Designing an antibody Fv against a muconolactone isomerase domain-containing protein

The target is a muconolactone isomerase domain-containing protein from Pseudomonadota.

Target sequence: MKVFAIASPTASLTPQAIESHMPAEVHDTVRMYLSGKVDQFWFQEKAGPIFLMDVPSLEDAKATLDALPLVADGLMSYELRPVVPLMPLARLIPAK

Starting Fv, numbered sequentially along each chain: VH: EVQLVESGGGLVQPGGSLRLSCAASGFILYNIRLHWVRQAPGKGLEWVGLIAPEVGIIIYDPKFQDRATISADNSKNTAYLQMNSLRAEDTAVYYCARASVGMLDYWGQGTLVTVSS VL: DIQMTQSPSSLSASVGDRVTITCRASRDISKDLNWYQQKPGKAPKVLIYYANNLKEGVPSRFSGSGSGTDYTLTISSLQPEDFATYYCLQLDETPWTFGQGTKVEIK

Co-folded model of the target and the binder:
Amino acid sequence: MKVFAIASPTASLTPQAIESHMPAEVHDTVRMYLSGKVDQFWFQEKAGPIFLMDVPSLEDAKATLDALPLVADGLMSYELRPVVPLMPLARLIPAK
Amino acid sequence: EVQLVESGGGLVQPGGSLRLSCAASGFILYNIRLHWVRQAPGKGLEWVGLIAPEVGIIIYDPKFQDRATISADNSKNTAYLQMNSLRAEDTAVYYCARASVGMLDYWGQGTLVTVSS
Amino acid sequence: DIQMTQSPSSLSASVGDRVTITCRASRDISKDLNWYQQKPGKAPKVLIYYANNLKEGVPSRFSGSGSGTDYTLTISSLQPEDFATYYCLQLDETPWTFGQGTKVEIK
Repeated sequence: MKVFAIASPTASLTPQAIESHMPAEVHDTVRMYLSGKVDQFWFQEKAGPIFLMDVPSLEDAKATLDALPLVADGLMSYELRPVVPLMPLARLIPAK
Repeated sequence: EVQLVESGGGLVQPGGSLRLSCAASGFILYNIRLHWVRQAPGKGLEWVGLIAPEVGIIIYDPKFQDRATISADNSKNTAYLQMNSLRAEDTAVYYCARASVGMLDYWGQGTLVTVSS
Repeated sequence: DIQMTQSPSSLSASVGDRVTITCRASRDISKDLNWYQQKPGKAPKVLIYYANNLKEGVPSRFSGSGSGTDYTLTISSLQPEDFATYYCLQLDETPWTFGQGTKVEIK
């Protein structure tokens, strides 16, 4: 299933905490990408990543993100939004 | 439909070189992670390496690092595995596989490389 | 590198038997483990991902379990089409590493 994961910093996040966690955070993000759990990623200025995840379930998405160093230390949280293809595109083409 | 087709296998002498191709169809190679896996006759599966073209990442098992090159030609939607200094131990079926959903979910049928004098 | 020790290397079983195959990682792989089935002359086919999740279309007699370093594939009632070789794969760290394989043969 496709899931958008949208990061939000918690009140505990500081520039120092970002710097100290970033090596492990980048490493784990690359691992998610290489295994195909993350298909695309973007950065929200001042808010953190948005991932397009491809995982079997929302439970799998949450488990994957909970293991990230920033989430594990309570410095970041992710909102999960499952999506499907925009199925009714044929309705944009008038029937005869 | 998603398909991967390996080619370029064949008979080669020890010390020789070979370039294998993995032609992808039904998806764009540029934004996927593609892996090479081999299997010697009667033996187990062995991971060779991967390419992630969009982010420019190429990773090898260290045992191949000195003599393997993985590349992609996005205009041809094709990945390559170049093997040099081939030995008898490199005789294997070579597969390419796409990583998605935390697994290698699509595999080609493989191409046989035989290294013998 | 993470070593995967798969056991047994082979087994003989009858249709209807319960079969178990184990993989042990040299360190914690956080359930980043797949199980693959391979029949002679064919490419491998994934059965189980993230240690215990059944891939769509795979029969429910297949199940996976484990965490940390110890993982198990179970076939609850072996069928004639299940005679094949089975591999685990860890994908926690590169290089990705397979177990040595378990050949399941008819008794």

All structures and effects on binding described here are computed, not measured.

Round 1. Combining heavy-chain R33→E and M103→T with light-chain Y50→H seems to diminish predicted affinity sharply, and the model cannot place the variant reliably. In the starting design, heavy-chain R33 forms a salt bridge with target D39, hydrogen-bonds to the backbone of target Y33 and V38, and lies against target Y33 and L34. Glutamate would face D39 with a like charge. That is a plausible cause, since the other replaced residues only graze the target, but it is not tested alone.

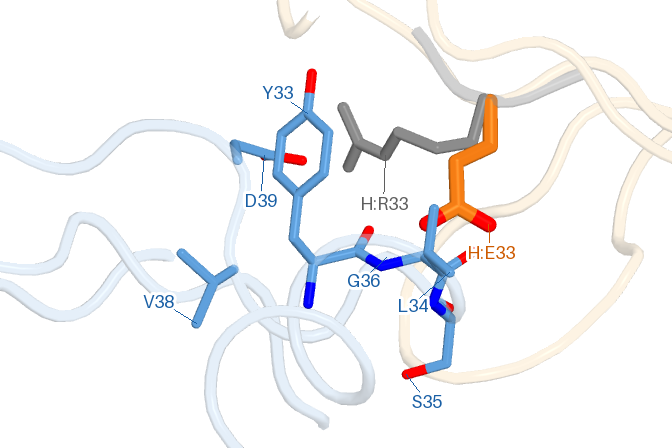
Heavy-chain R33→E, laid onto the earlier design's pose near target Y33, L34, V38 and D39, with the old side chain gray, the new one orange and target residues blue. These views use one predicted model apiece and draw its polar contacts as dashes; some don't hold up in repeat predictions, and the text doesn't count them.

Round 2. When heavy-chain R33→E and G102→T and light-chain N53→Q are introduced, the modelled complex is much weaker, again with no dependable pose. The shared charge reversal adds to the suspicion that acid is unwelcome near target D39. However, heavy-chain G102 makes a backbone hydrogen bond with target S35 that could also be disturbed. The starting design stays.

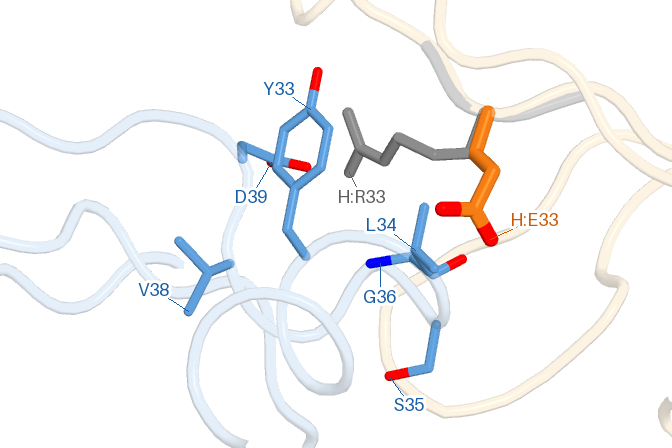
Heavy-chain R33→E, laid onto the earlier design's pose near target Y33, L34, V38 and D39.

Round 3. Relative to the starting design, light-chain D92→W is predicted to bind better. This CDR-L3 position gives up its salt bridge with target R31, keeps its backbone hydrogen bond, and now packs against the arginine. An indole ring offers a broad surface for arginine's long chain and flat, charged tip, which may outweigh an exposed ion pair. Elsewhere, heavy-chain H35 gains a hydrogen bond to the backbone of target L34. The edit is carried forward.

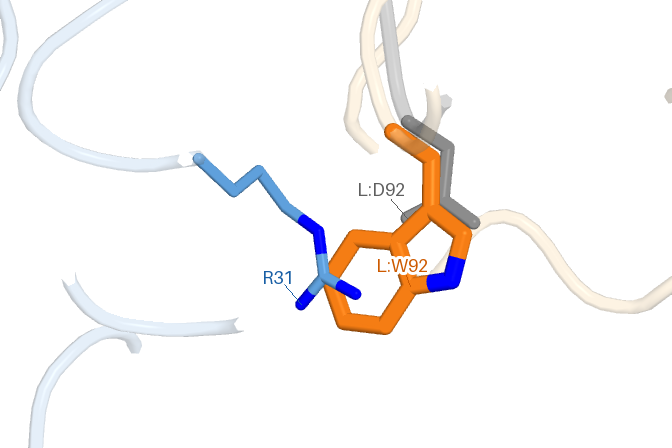
Light-chain D92→W beside target R31.

Round 4. The variant with heavy-chain L50→Y and E54→Y is expected to bind less strongly than the best design so far. Both sit in CDR-H2: Y50 still meets target L34, and Y54 reaches target Q40. But heavy-chain R33 and H35 lose their contacts with L34, suggesting that the bulky rings unsettle the fit around it. Neither edit is kept.

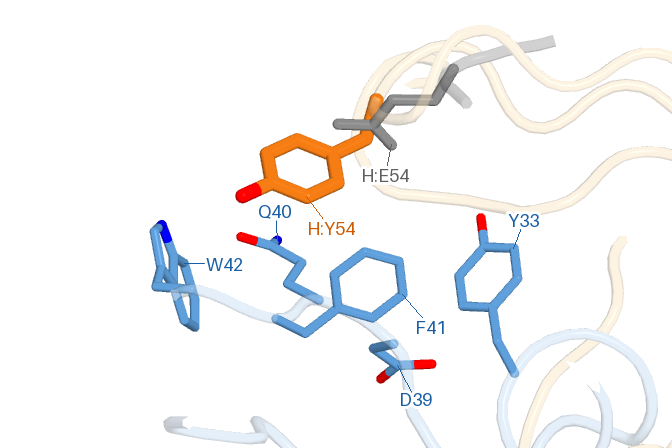
Heavy-chain E54→Y near target Y33, Q40 and F41.

Round 5. Pairing heavy-chain G102→N with light-chain W92→Y seems to enhance predicted affinity. In CDR-H3, N102 hydrogen-bonds to the backbone of target S35, replacing glycine's main-chain link. Light-chain Y92 keeps a ring against target R31 and hydrogen-bonds to it. Light-chain K31 also gains a salt bridge with target D60, while heavy-chain R33 loses its own with target D39, so that bridge appears dispensable here. Both edits are carried forward, and their shares of the gain are unknown.

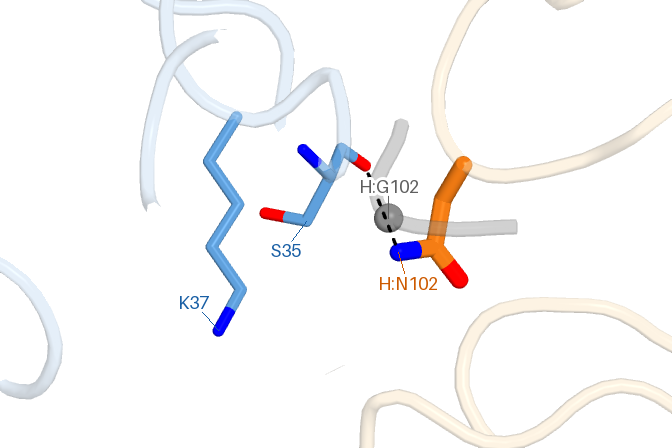
Heavy-chain G102→N beside target S35 and K37.

Round 6. With heavy-chain V101→T and light-chain D32→T, the computed complex is weaker. Heavy-chain T101 rests on target D54 as valine does. Light-chain T32, in CDR-L1, trades a salt bridge with target K37 for a hydrogen bond and packing. Losing the charge partner for that lysine is the more visible explanation, though the added polarity at 101 may contribute. Both edits are dropped.

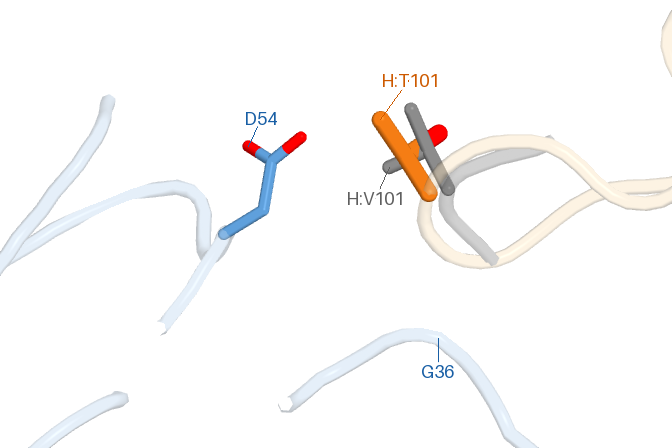
Heavy-chain V101→T beside target G36 and D54.

Round 7. Compared with the best design so far, light-chain Y50→F plus Y92→F is predicted to bind worse. Each edit removes only a hydroxyl. F50, in CDR-L2, still covers target K37, V55 and P56 but loses the hydrogen bond to the backbone of target D54. F92 still lies on target R31, now hydrogen-bonding only through its own backbone. At least one hydroxyl probably matters, and both tyrosines stay.

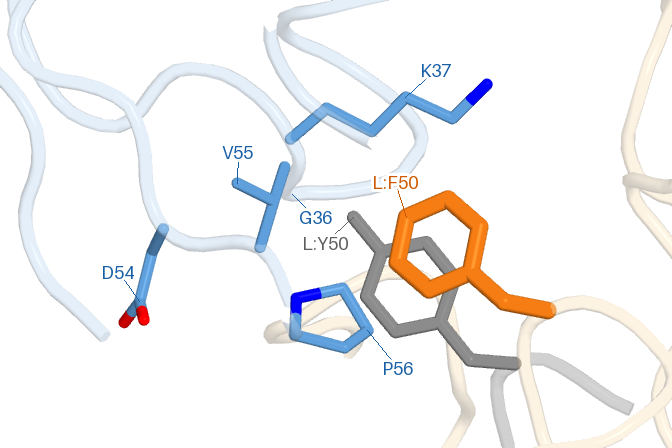
Light-chain Y50→F among target K37, D54, V55 and P56.

Round 8. The variant carrying heavy-chain L50→N and light-chain D32→N is expected to bind far less strongly, and its position on the target is uncertain. It puts a polar amide where leucine meets target L34 and neutralizes the partner of target K37. Asparagine is similar in size to both original residues, so chemistry is a likelier culprit than crowding. Neither edit is retained.

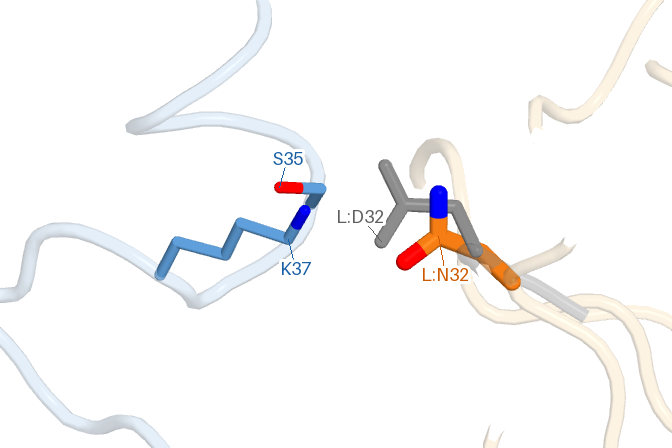
Light-chain D32→N beside target S35 and K37.

Round 9. Heavy-chain V55→L seems to leave predicted affinity about intact. Valine in this CDR-H2 position touches target Y33, and the longer leucine also reaches target F41. The aromatic patch evidently accepts either aliphatic side chain, with no clear reward for the extra contact. Valine stays.

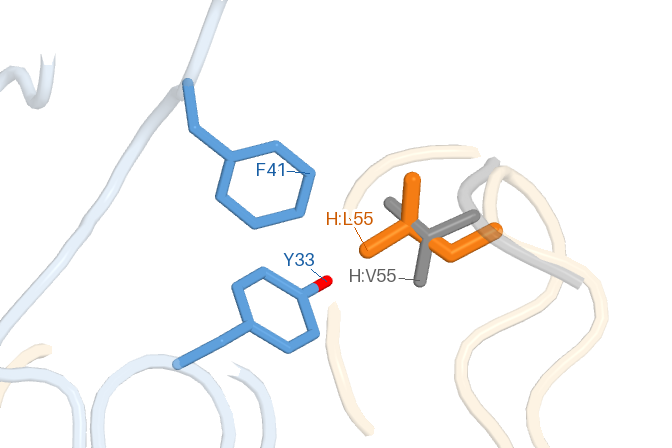
Heavy-chain V55→L against target Y33 and F41.

Round 10. When light-chain L91→A is introduced, the modelled complex is much weaker. Either side chain only brushes target S35, so direct contact does not explain the loss. Other contacts disappear: heavy-chain V101 with target D54, heavy-chain N102 with target S35, and light-chain K31 with target D60. Leucine probably supports the neighboring loops in their binding arrangement, and it is retained.

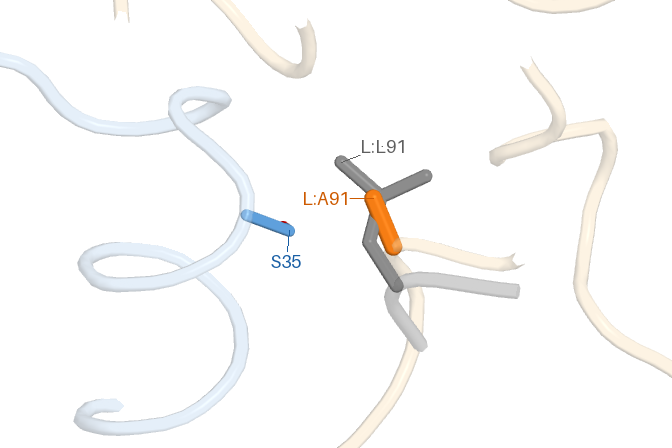
Light-chain L91→A beside target S35.

Round 11. Against the best design so far, the combination of heavy-chain V55→S, V101→S and N102→T is predicted to bind worse. S55 still touches target Y33, S101 hydrogen-bonds to target D54 instead of packing on it, and T102 contacts target S35 and K37. Light-chain E93 loses a hydrogen bond to target H27. Replacing valines with serines sacrifices nonpolar surface, which the new polar contacts may not repay. All three edits are dropped.

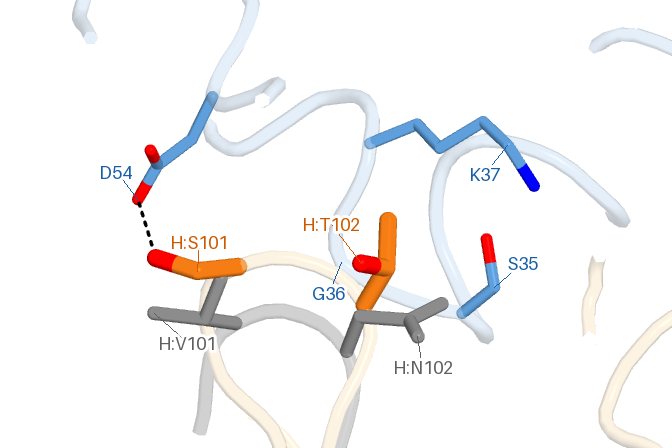
Heavy-chain N102→T and V101→S near target S35, G36, K37 and D54.

Round 12. The variant with heavy-chain A99→L and L104→E and light-chain Y92→W is expected to bind more strongly. Light-chain W92 again packs on target R31 and bonds to it through the backbone. Heavy-chain L99 only grazes target L34, and heavy-chain E104 sits near target D54, a normally unfavorable pairing of like charges, so the edited residues' contacts do not explain the gain. An indirect effect is possible: heavy-chain V101 now makes a backbone hydrogen bond with target S35, heavy-chain N102 shifts to target G36, and heavy-chain R33 regains its salt bridge with target D39. All three edits are carried forward.

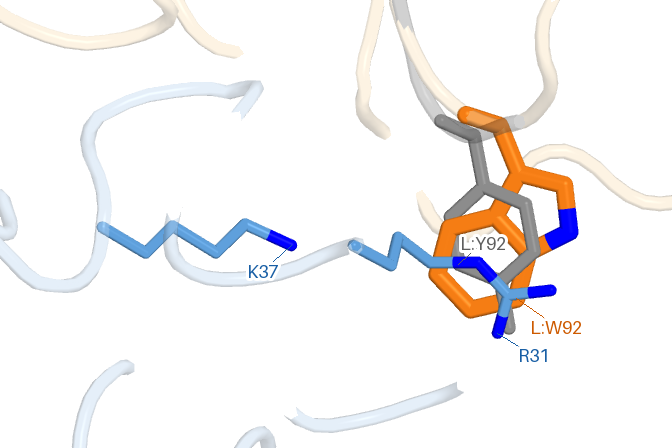
Light-chain Y92→W near target R31 and K37.

Round 13. Heavy-chain V55→L together with light-chain E93→D seems to leave computed affinity essentially unchanged. Leucine covers target Y33 and F41, as valine now does, and the shorter acid preserves the salt bridge with target R31. Both edits conserve the local chemistry, which probably explains the tolerance. The best design so far stays.

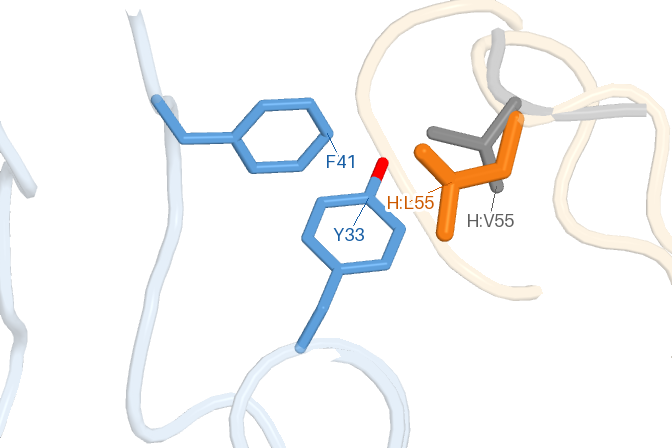
Heavy-chain V55→L against target Y33 and F41.

Round 14. When heavy-chain L50→D and S100→D and light-chain Y49→S are introduced, the predicted complex is much weaker and has no trustworthy pose. Heavy-chain S100 and light-chain framework Y49 contact the target only lightly, at S35 and G36 and at P56 respectively. Placing a charge where heavy-chain L50 meets the nonpolar target L34 is a likely cost, though the edits cannot be separated. None is kept.

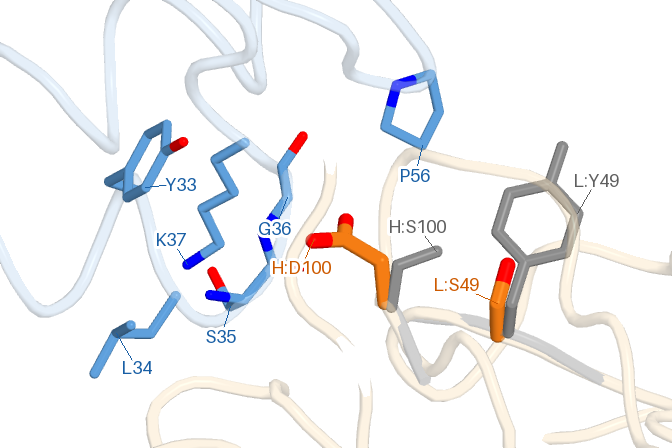
Heavy-chain S100→D and light-chain Y49→S, laid onto the earlier design's pose near target L34, S35, G36 and P56.

Round 15. Relative to the best design so far, light-chain Y49→L, N53→L and L91→N together are predicted to bind far worse. L49 loses tyrosine's faint contact with target P56, L53 packs on that proline as asparagine does, and N91 remains at the fringe of target S35. Hydrogen bonds from heavy-chain N102 to target G36 and from light-chain W92 to target R31 vanish. This fits the supporting role inferred for L91 in round 10, without isolating it. The edits are discarded.

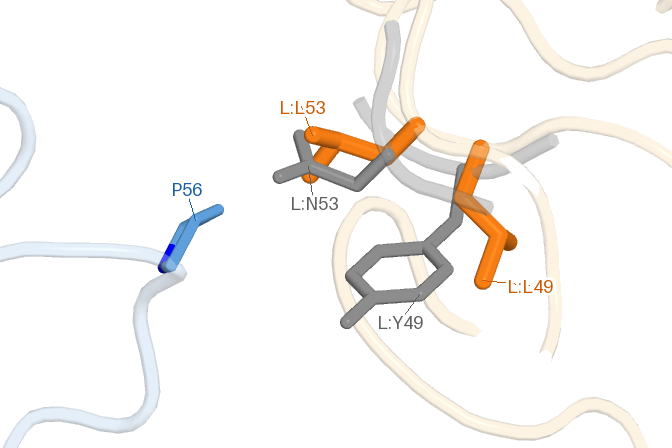
Light-chain N53→L and Y49→L beside target P56.

Round 16. The variant with heavy-chain N31→W and I57→S and light-chain D32→Q is expected to bind much less strongly. Heavy-chain W31 finds no stable contact, and heavy-chain S57 gives up isoleucine's packing on target V30. Light-chain Q32 hydrogen-bonds to target S35 and K37 but cannot form the salt bridge. As in round 6, neutral contacts may be a poor substitute for that charge pair. None of the edits is adopted.

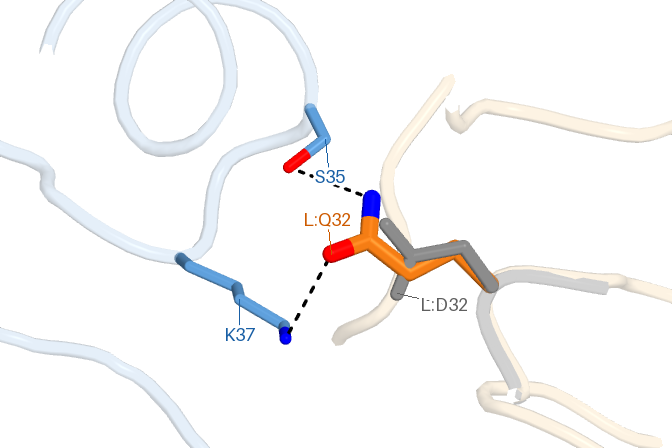
Light-chain D32→Q beside target S35 and K37.

Round 17. Heavy-chain V55→L, on its own in the current background, seems to leave predicted affinity much as it is. Both side chains pack on target Y33 and F41, and a new hydrogen bond from heavy-chain E54 to target Y33 brings no evident benefit. Valine remains.

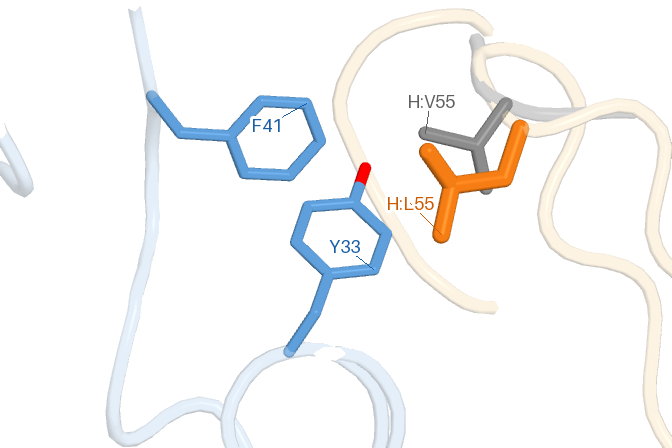
Heavy-chain V55→L against target Y33 and F41.

The best design overall comes from round 12. It carries heavy-chain A99→L, G102→N and L104→E and light-chain D92→W. Its interface is modelled with confidence, and it is predicted to bind far better than the start.

Final Fv: VH: EVQLVESGGGLVQPGGSLRLSCAASGFILYNIRLHWVRQAPGKGLEWVGLIAPEVGIIIYDPKFQDRATISADNSKNTAYLQMNSLRAEDTAVYYCARLSVNMEDYWGQGTLVTVSS VL: DIQMTQSPSSLSASVGDRVTITCRASRDISKDLNWYQQKPGKAPKVLIYYANNLKEGVPSRFSGSGSGTDYTLTISSLQPEDFATYYCLQLWETPWTFGQGTKVEIK

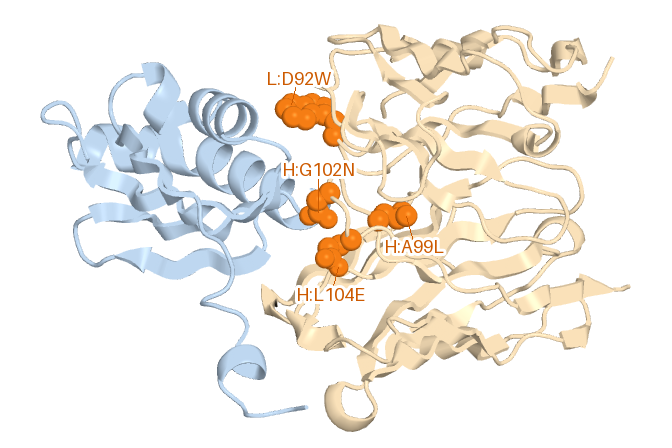
The whole final complex, with the target pale blue, the binder pale orange and side chains that differ from the start as orange spheres.

The predictions favor a binder that covers the target's helical stretch from V30 to S35 and the loop after it. Target R31 suits tryptophan or tyrosine at light-chain 92, with an acid beside it at 93. Target K37 suits aspartate at light-chain 32, and the surface around target K37, P56 and D60 suits light-chain Y50, with light-chain K31 pairing with D60. On the heavy chain, R33 complements target D39 and the nearby backbone, while V101 and N102 hydrogen-bond to the backbone of target S35 and G36. Aliphatic side chains fit the nonpolar patches: heavy-chain L50 on target L34, heavy-chain I57 on target V30, and valine or leucine at heavy-chain 55 on target Y33 and F41.

The clearest thing to avoid is shrinking light-chain L91, despite its minimal contact with the target. The predictions also disfavor an acid at heavy-chain 33, neutral replacements for light-chain D32, polar or bulky replacements for heavy-chain L50, and small polar residues at heavy-chain 101, although each of these warnings rests on edits made in combination.